# A helical minibinder on the surface of guanine deaminase

The starting design is a 76-residue minibinder that lays its second, third and fourth helices against a bacterial guanine deaminase.

Target sequence: MSQHEPFMKRAIALARQGVAGGHGGPFGAVIVRDGKIIGEGHNRVLSAIDPTAHAEVTAIRDAAKKEGQFDLSGTEIYVNGQPCPMCMSAIFWARIGKVYYACAPADAEAIGFDDQEFYRQLAKPEGERDTPAIQLTEFLEEARDSYQDWIRREARIPY

Starting design: QEIVPPDLALIDENLDAYAEELLEFYLALFGADSDEGREFYAEIIEEARYGLENDPEFRREFVRNMRRIQRELERR

Co-folded model of the target and the binder:
């Protein structure tokens, strides 16, 4: 029996429960520390009316809340399908150490989800994307003042 | 392409008809109208159908979620 089996099975079960309950697409995630699930979730994009409420983001928020901390170092995440770029970035921010997934991108595409387009967009120069990023340099000096305020704070918590 | 939410009244009137409409709704909503997509969502919808018939708490949550989705679609 694989050491991964209980965690991947739970992620898969969450994915099915989310669709069956009308919450969103068929995606589930669990976050594990020292052999224990410390956070979990399924896609809630439809029920929460939140385009960022993917299973991974939901699980990260659940784990951070239950642990009382935003640093999830020393954990692993199990997802029934490959994370999209938004979710991979959220995983990076959470400091999760490893990602395990089962379904390949082609499997997700077959059921209506093509996350690979976002990877292709991010590989383009930022001005050439479908949603271009535009720097407004006339605000640069004013914006930098806020960064200097942050640096000067004695109580700041870097993250 | 027009995404039509299923009629919630059918849950009590004709659950078989509701399940058929729910399948077509999910296939349109997720863009998954293929043999593989139909098989995948049809299996999950049987789980939802069982819950709608046998689990009042599941049913309350499901109906609440579908009403939220319907309102969002009508804002377009």
């Amino acid at each position: 029996m694989s050491q991964h089996e209980p965690f991947m099975k739970r992620a898969i079960a969450l994915a099915r429960q989310g669709v069956a309950g009308g919450h969103g697409g068929p995606f589930g995630a669990v976050i594990v520390r020292d052999g224990k699930i410390i956070g979990e979730g399924h896609n809630r994009v439809l029920s929460a009316i939140d385009p960022t409420a993917h299973a991974e983001v939901t699980a990260i928020r659940d784990a951070a809340k239950k642990e009382g901390q935003f640093d999830l170092s020393g954990t692993e995440i199990y997802v029934n399908g490959q994370p999209c770029p938004m979710c991979m970035s959220a995983i990076f921010w959470a400091r999760i150490g490893k990602v395990y997934y089962a379904c390949a991108p082609a499997d997700a595409e077959a059921i209506g989800f093509d996350d690979q387009e976002f990877y292709r967009q991010l590989a383009k120069p930022e001005g050439e994307r479908d949603t271009p990023a535009i720097q407004l340099t006339e605000f640069l000096e004013e914006a930098r003042d806020s960064y200097q305020d942050w640096i000067r704070r004695e109580a700041r918590i870097p993250y | 392409q027009e995404i039509v939410p299923p009629d919630l009244a059918l849950i009590d009137e004709n659950l078989d008809a509701y399940a058929e409409e729910l399948l077509e709704f999910y296939l349109a909503l997720f863009g998954a109208d293929s043999d593989e997509g139909r098989e995948f969502y049809a299996e999950i919808i049987e789980e939802a159908r069982y819950g709608l018939e046998n689990d009042p708490e599941f049913r309350r949550e499901f109906v609440r979620n579908m009403r939220r989705i319907q309102r969002e679609l009508e804002r377009r």

Every structure and binding effect described here is a computational prediction, not a measurement.

On helix 2, the binder's Tyr26 meets target Val19, while its Phe30 lies among target Gly25, Leu46 and Phe113. Helix 3 sets Phe40 and Tyr41 against target Ile111, and its Glu43 and Glu47 form salt bridges with target Arg16. Helix 4 runs past the target's Ala20 to His23 stretch and on to its Leu46 and Ser47. Each mutant is built from, and compared with, the best design so far, called the current lead.

## Helices 2 and 4 along the glycine-rich stretch

The first mutant carries Phe62His, which replaces a helix 4 ring resting on target Gly21. Its predicted affinity rises above that of the starting design, and it becomes the current lead. His62 hydrogen-bonds to the backbone of target Ala20. Small residues leave the main chain accessible here, which probably suits a ring with polar nitrogens.

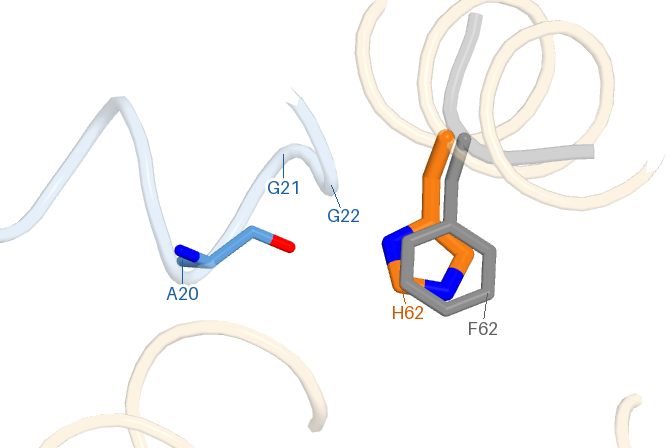
Phe62His beside target Ala20, Gly21 and Gly22, with the old side chain gray, the new one orange and target residues blue. The close-ups each come from a single predicted structure, whose polar contacts are dashed; only those that persist from model to model count as bonds in the text.

Tyr26Phe comes with Glu72Met. The binder's tyrosine touches target Val19 and hydrogen-bonds to its backbone, while the glutamate, on helix 4, only grazes target Ile49. The pair counts as a predicted winner for binding, and both edits are kept. Phe26 stays on Val19 without the hydrogen bond, Met72 brushes target Leu46, and binder Phe30 adds contact with target Gly24. A more nonpolar surface may suit these aliphatic neighbors, though neither edit can be credited alone.

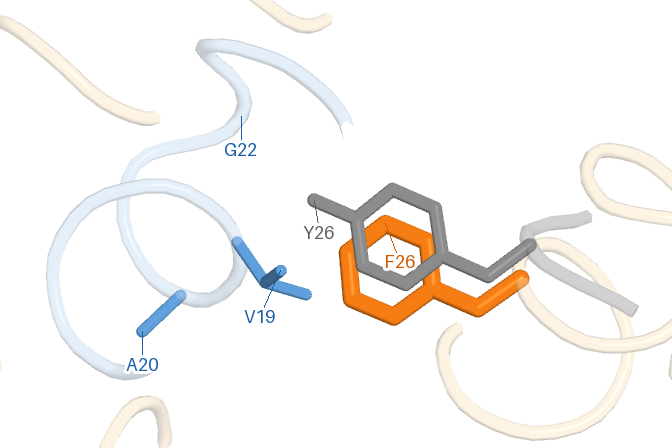
Tyr26Phe with target Val19, Ala20 and Gly22.

The next mutant combines Phe30Leu, Glu61Asp and His62Lys. Binder Phe30 sits among target Gly24, Gly25, Leu46 and Phe113, Glu61 hydrogen-bonds to target His23, and His62 bonds to the target's Ala20 backbone. Taken together, the edits are predicted to disfavor binding strongly, and the current lead stands. The mutant cannot be placed reliably on the target, so its contacts are unknown. Disturbing helices 2 and 4 at once may leave too little to fix its orientation.

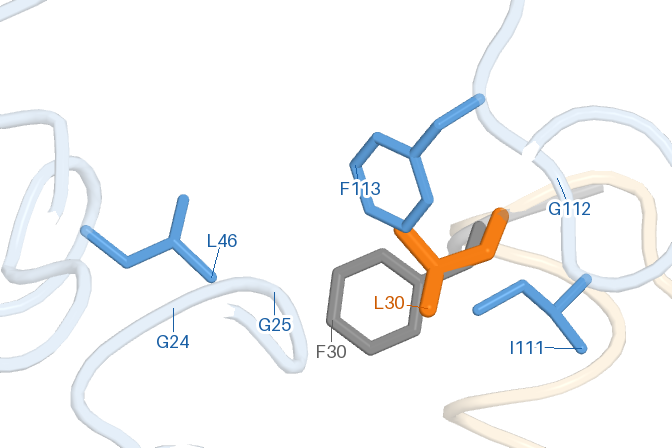
Phe30Leu, with the mutant overlaid on the earlier design's pose, near target Gly24, Gly25, Leu46 and Phe113.

Glu20Ala and Ile45Ala alter binder residues with no lasting target contact. They come with Arg68Lys on helix 4, where the arginine touches target Ser47 and Ile49 and hydrogen-bonds to the Ser47 backbone. The set is expected to make a tighter binder, and all three edits carry forward. Lys68 retains the hydrogen bond, binder Ser34 gains one to the backbone of target Ala110, and Met72 reaches target Ile49. Binder Tyr41 and Glu47 lose some packing against target Pro26 and Arg16, respectively. A small resettling of the binder may be responsible, but it cannot be traced to one edit.

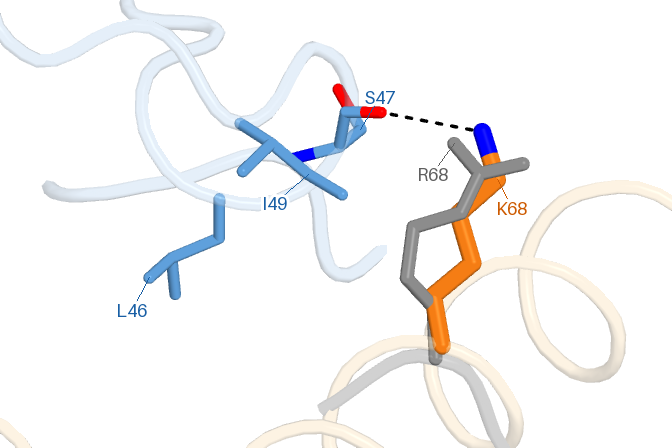
Arg68Lys with target Leu46, Ser47 and Ile49.

## The rings facing target Ala20 and Ile111

Here Phe58Tyr and Met66Thr are examined, both on helix 4. The phenylalanine covers target Ala20 and Gly21, and the methionine just reaches target Gly22. Computed binding is greatly diminished, and the pair is dropped. Tyr58 preserves the ring's contacts and adds a hydrogen bond to the target's Ala20 backbone, while Thr66 has no stable partner. These contacts do not explain so large a loss.

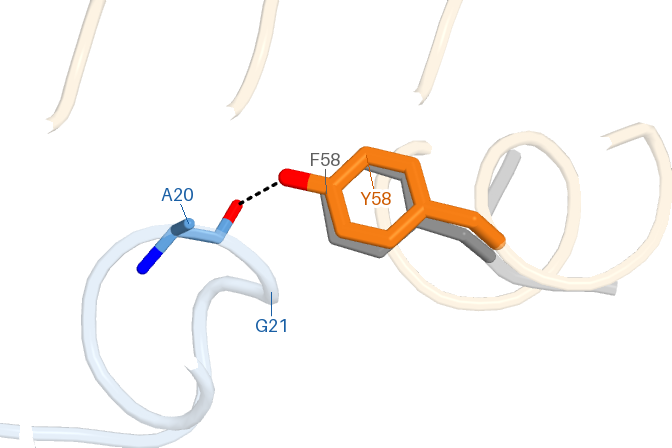
Phe58Tyr in the double mutant, with target Ala20 and Gly21.

Phe40Val and Phe58Ile exchange two rings for branched aliphatic side chains. Binder Phe40 lies against target Pro26 and Ile111, and Phe58 against target Ala20 and Gly21. For this mutant, predicted binding is far lower, so the current lead is unchanged. Val40 reaches only Ile111, and Ile58 loses its hold on the target. Binder Glu36 also comes near the like charge of target Asp107. Lost packing and repulsion could both contribute.

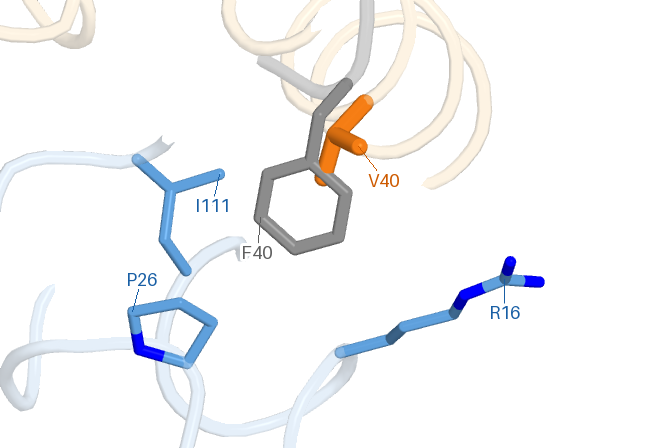
Phe40Val with target Arg16, Pro26 and Ile111.

Phe58Tyr now appears alone, adding a hydroxyl to the ring over target Ala20 and Gly21. The mutant's modelled affinity sinks far below that of the current lead, and it is set aside. Tyr58 again hydrogen-bonds to the target's Ala20 backbone, but lies closely against only Gly21. The edit is therefore enough for a large predicted loss without Met66Thr. The hydroxyl may crowd the site, or cost more to strip of water than its hydrogen bond repays.

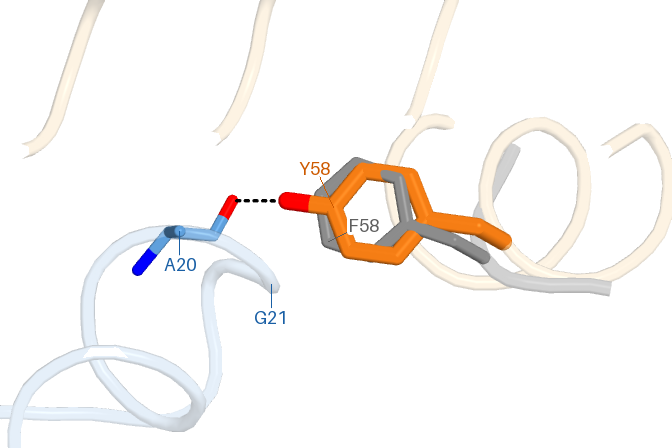
Phe58Tyr as a single edit, with target Ala20 and Gly21.

## The surface between target Val19 and Phe113

Phe30Gly removes the helix 2 side chain that spans target Gly24, Gly25, Leu46 and Phe113. It counts as a predicted loser for binding and is not kept. Gly30 makes only glancing contact with target Ile111 and Gly112. The likely cost is an uncovered nonpolar patch, perhaps compounded by glycine's tendency to loosen a helix.

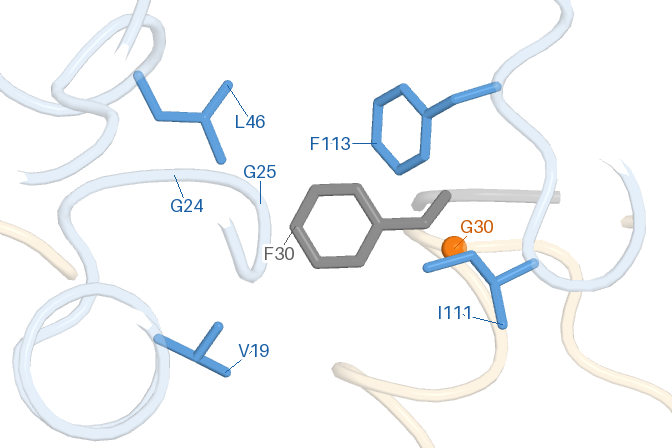
Phe30Gly with target residues including Gly24, Gly25, Leu46 and Phe113.

Phe30Asp puts a short, charged side chain in place of the same ring. Taken on its own, it appears to disfavor binding strongly in the prediction, so Phe30 stays. Asp30 touches only target Phe113, and binder Phe40 and Tyr41 both lose target Ile111, including the tyrosine's backbone hydrogen bond. A carboxylate is costly to bury among nonpolar groups, which may be why it disrupts more than removing the side chain does.

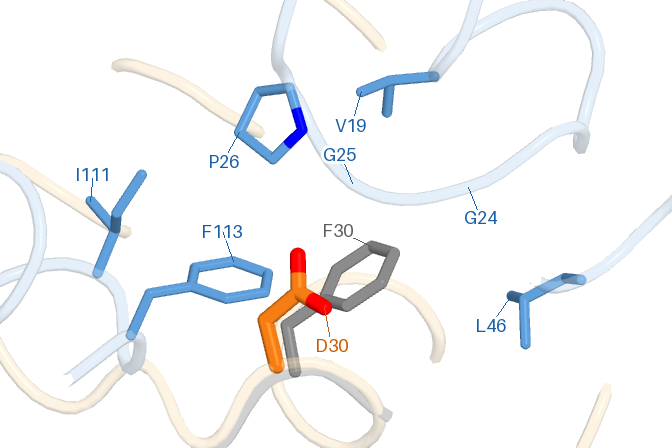
Phe30Asp with target residues including Gly25, Leu46, Ile111 and Phe113.

Phe26Tyr restores the original residue against target Val19, and Gly37Ala adds a methyl group where helix 3 skims target Ala110 and Ile111. The pair is expected to make the binder neither tighter nor looser, and the current lead is retained. Tyr26 regains its hydrogen bond to the Val19 backbone and Ala37 meets Ile111, but binder Phe30 loses target Leu46 and Tyr41 loses target Val19. The gains and losses may simply cancel.

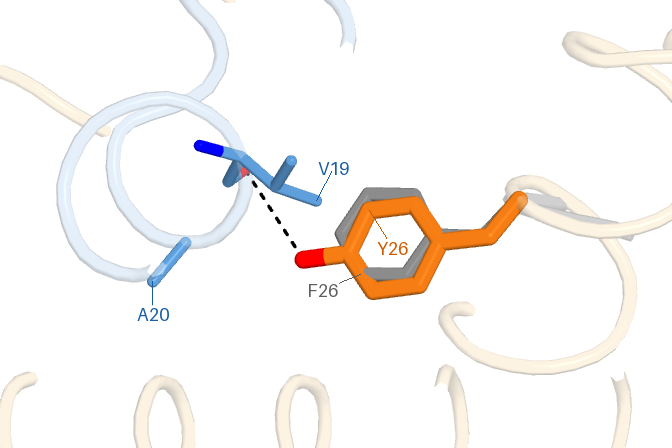
Phe26Tyr with target Val19 and Ala20.

## Helix 3 and the scaffold behind the interface

Here Pro5Met, Leu23Ala, Asp33Thr and Phe40Leu are examined together. Of these binder residues, only Phe40 consistently touches the target, at Pro26 and Ile111. Predicted binding is enhanced, and all four edits join the current lead. Leu40 holds Ile111 but not Pro26, and the other three still have no regular target partner. No new contact explains the gain, which could arise within the binder's own fold. In this setting, at least, position 40 does not need a ring.

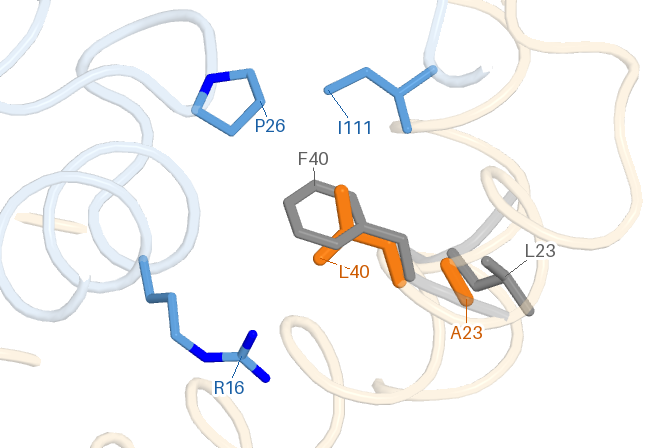
Phe40Leu and Leu23Ala, with target Arg16, Pro26 and Ile111.

Leu8Phe on helix 1 and Glu53Leu on helix 3 change residues that make no sustained contact with the target. For this pair, computed binding is about steady, and neither edit is adopted. The new side chains do not engage the target either, which probably accounts for the lack of effect.

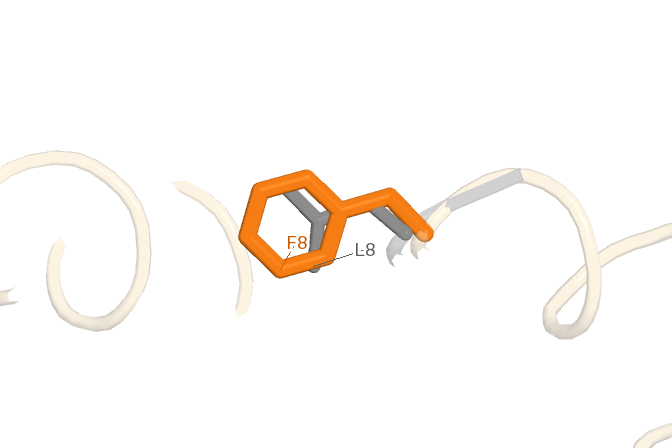
Leu8Phe, with no target residue near enough to be drawn.

Phe26Trp, Ile44Trp and Phe58Gln span three helices. Binder Phe26 touches target Val19, Ile44 lies across target Arg16, Val19 and Ala20, and Phe58 covers target Ala20 and Gly21. The mutant's predicted affinity falls far below that of the current lead, and it is discarded. Trp26 remains on Val19, Trp44 trades Arg16 and Ala20 for target Pro26 and Ile111, and Gln58 disengages. Binder Phe30, Tyr41 and Lys68 also lose some contact. Uncovering target Ala20 is a plausible cause, though the edits cannot be separated.

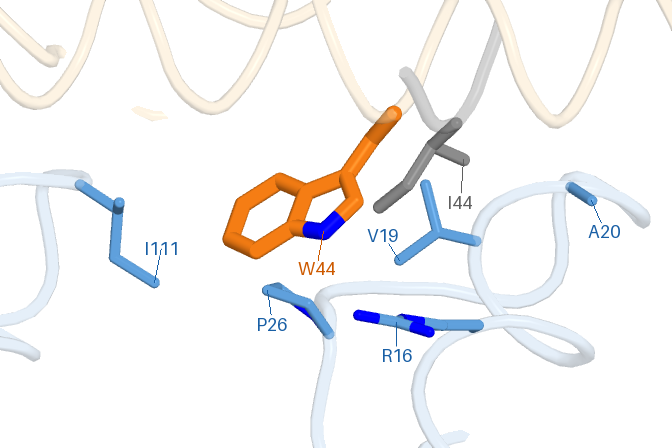
Ile44Trp with target Arg16, Val19, Ala20, Pro26 and Ile111.

Ile44Phe alone replaces the branched side chain over target Arg16, Val19 and Ala20. It ranks as a loser for predicted binding, so Ile44 remains. Like the tryptophan, Phe44 reaches target Pro26 and gives up Ala20. The compact isoleucine seems to fit this target helix better than a flat ring does.

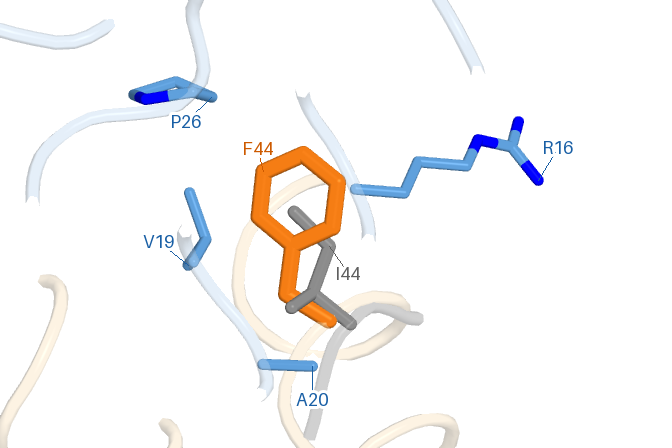
Ile44Phe with target Arg16, Val19, Ala20 and Pro26.

## Contacts from target Val19 to His23

The next mutant carries Phe26Asp, Glu61Ser and Asn65Gln. Binder Phe26 rests on target Val19, Glu61 hydrogen-bonds to target His23, and Asn65 bonds to the backbone of target Gly21 while touching Gly22. As a group, the edits are predicted to disfavor binding heavily, and none is kept. No dependable bound arrangement emerges, so any explanation is tentative. A charge beside valine could be costly, as could changing the reach of two hydrogen-bonding side chains.

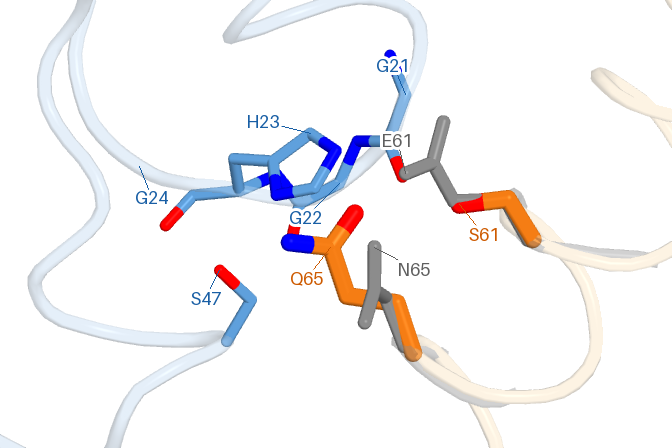
Asn65Gln and Glu61Ser, with the mutant overlaid on the earlier design's pose, near target Gly21 to Gly24 and Ser47.

## Around the target's Ala110 to Phe113 segment

Ala32Leu and Ser34Tyr enlarge two residues in the loop between binder helices 2 and 3. Ala32 touches target Ile111, and Ser34 hydrogen-bonds to the backbone of target Ala110. The pair is expected to make a much looser binder and is not carried forward. Neither new side chain settles on the target, and binder Leu40 and Tyr41 both lose Ile111. The added bulk probably keeps this edge of the binder from approaching closely.

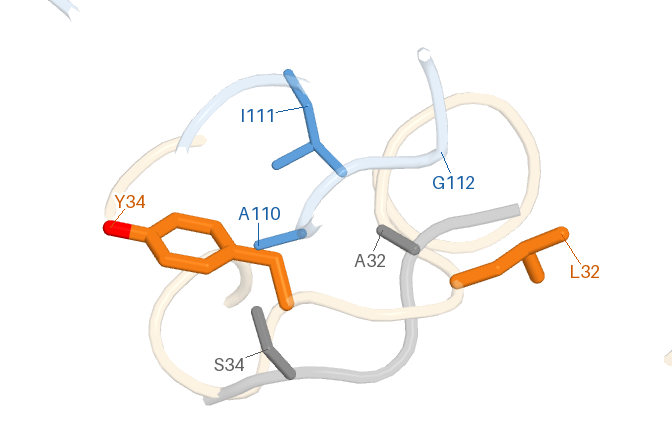
Ala32Leu and Ser34Tyr with target Ala110, Ile111 and Gly112.

Here Gly31Ser, Ala32Lys, Ser34Tyr and Leu40Asn are examined. Binder Gly31 grazes target Gly112, Ala32 and Leu40 touch target Ile111, and Ser34 bonds to target Ala110. Modelled binding is sharply diminished, leaving the current lead in place. Ser31 brushes Ile111, Lys32 lies against Ala110 and Gly112, and Asn40 hydrogen-bonds to target Arg16. However, Tyr34 finds no partner, and binder Tyr41 again lets go of Ile111. The new contacts apparently cannot replace the close fit around that isoleucine.

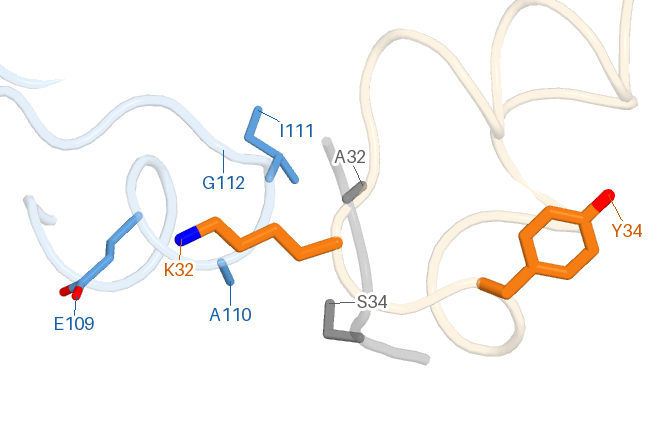
Ala32Lys and Ser34Tyr with target Glu109, Ala110, Ile111 and Gly112.

Phe30Tyr is paired with Tyr41Leu. Binder Phe30 contacts target Gly24, Gly25, Leu46 and Phe113, while Tyr41 bridges target Val19 and Ile111 and hydrogen-bonds to the latter's backbone. For this mutant, predicted binding is lower, and both edits are dropped. Tyr30 gains a hydrogen bond to the Gly24 backbone but loses Leu46. Leu41 falls out of contact, and binder Ala32, Ser34 and Leu40 lose interactions with target Ala110 or Ile111. Removing Tyr41 may loosen that whole edge, although Phe30Tyr could share the blame.

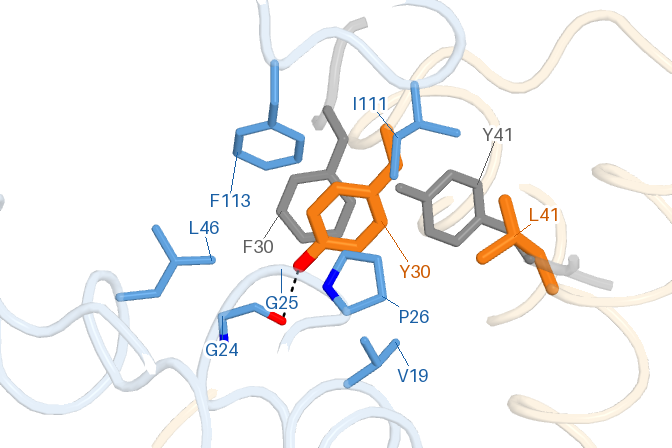
Phe30Tyr and Tyr41Leu with target residues including Val19, Gly24, Leu46, Ile111 and Phe113.

## The interface as a whole

The best design overall carries Pro5Met, Glu20Ala, Leu23Ala, Tyr26Phe, Asp33Thr, Phe40Leu, Ile45Ala, Phe62His, Arg68Lys and Glu72Met. It is predicted to bind far better than the starting design, and its interface is modelled with confidence.

Final design: QEIVMPDLALIDENLDAYAAELAEFFLALFGATSDEGRELYAEIAEEARYGLENDPEFRREHVRNMRKIQRMLERR

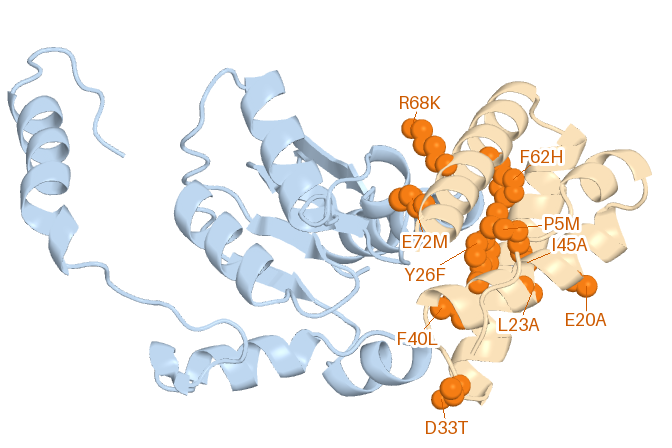
The whole final complex, with the target pale blue, the binder pale orange and side chains that differ from the start as orange spheres.

The predictions favor a closely fitted nonpolar center. Single edits give the clearest support for binder Phe30 between the target's glycine-rich loop, Leu46 and Phe113, for Phe58 over target Ala20 and Gly21, and for Ile44 across target Arg16, Val19 and Ala20. Binder position 26 appears to accept phenylalanine or tyrosine against target Val19.

Around target Ala110 and Ile111, combined edits suggest a preference for small binder residues at 32 and 34, a nonpolar side chain such as leucine at 40, and tyrosine at 41. Every mutant that parts position 41 from Ile111 is predicted to bind less well. On helix 4, histidine is favored over phenylalanine at 62, where it can bond to the target's backbone. The best design also pairs its Glu43 and Glu47 with target Arg16, Glu61 with target His23, Asn65 with target Gly21, Lys68 with target Ser47, and Met72 with target Leu46 and Ile49, though their individual worth is untested.

The predictions argue against aspartate or glycine at binder position 30, aromatic bulk at 44, large side chains in the loop at 32 and 34, and even an added hydroxyl at 58. They favor a new hydrogen bond only where the surrounding fit can be preserved.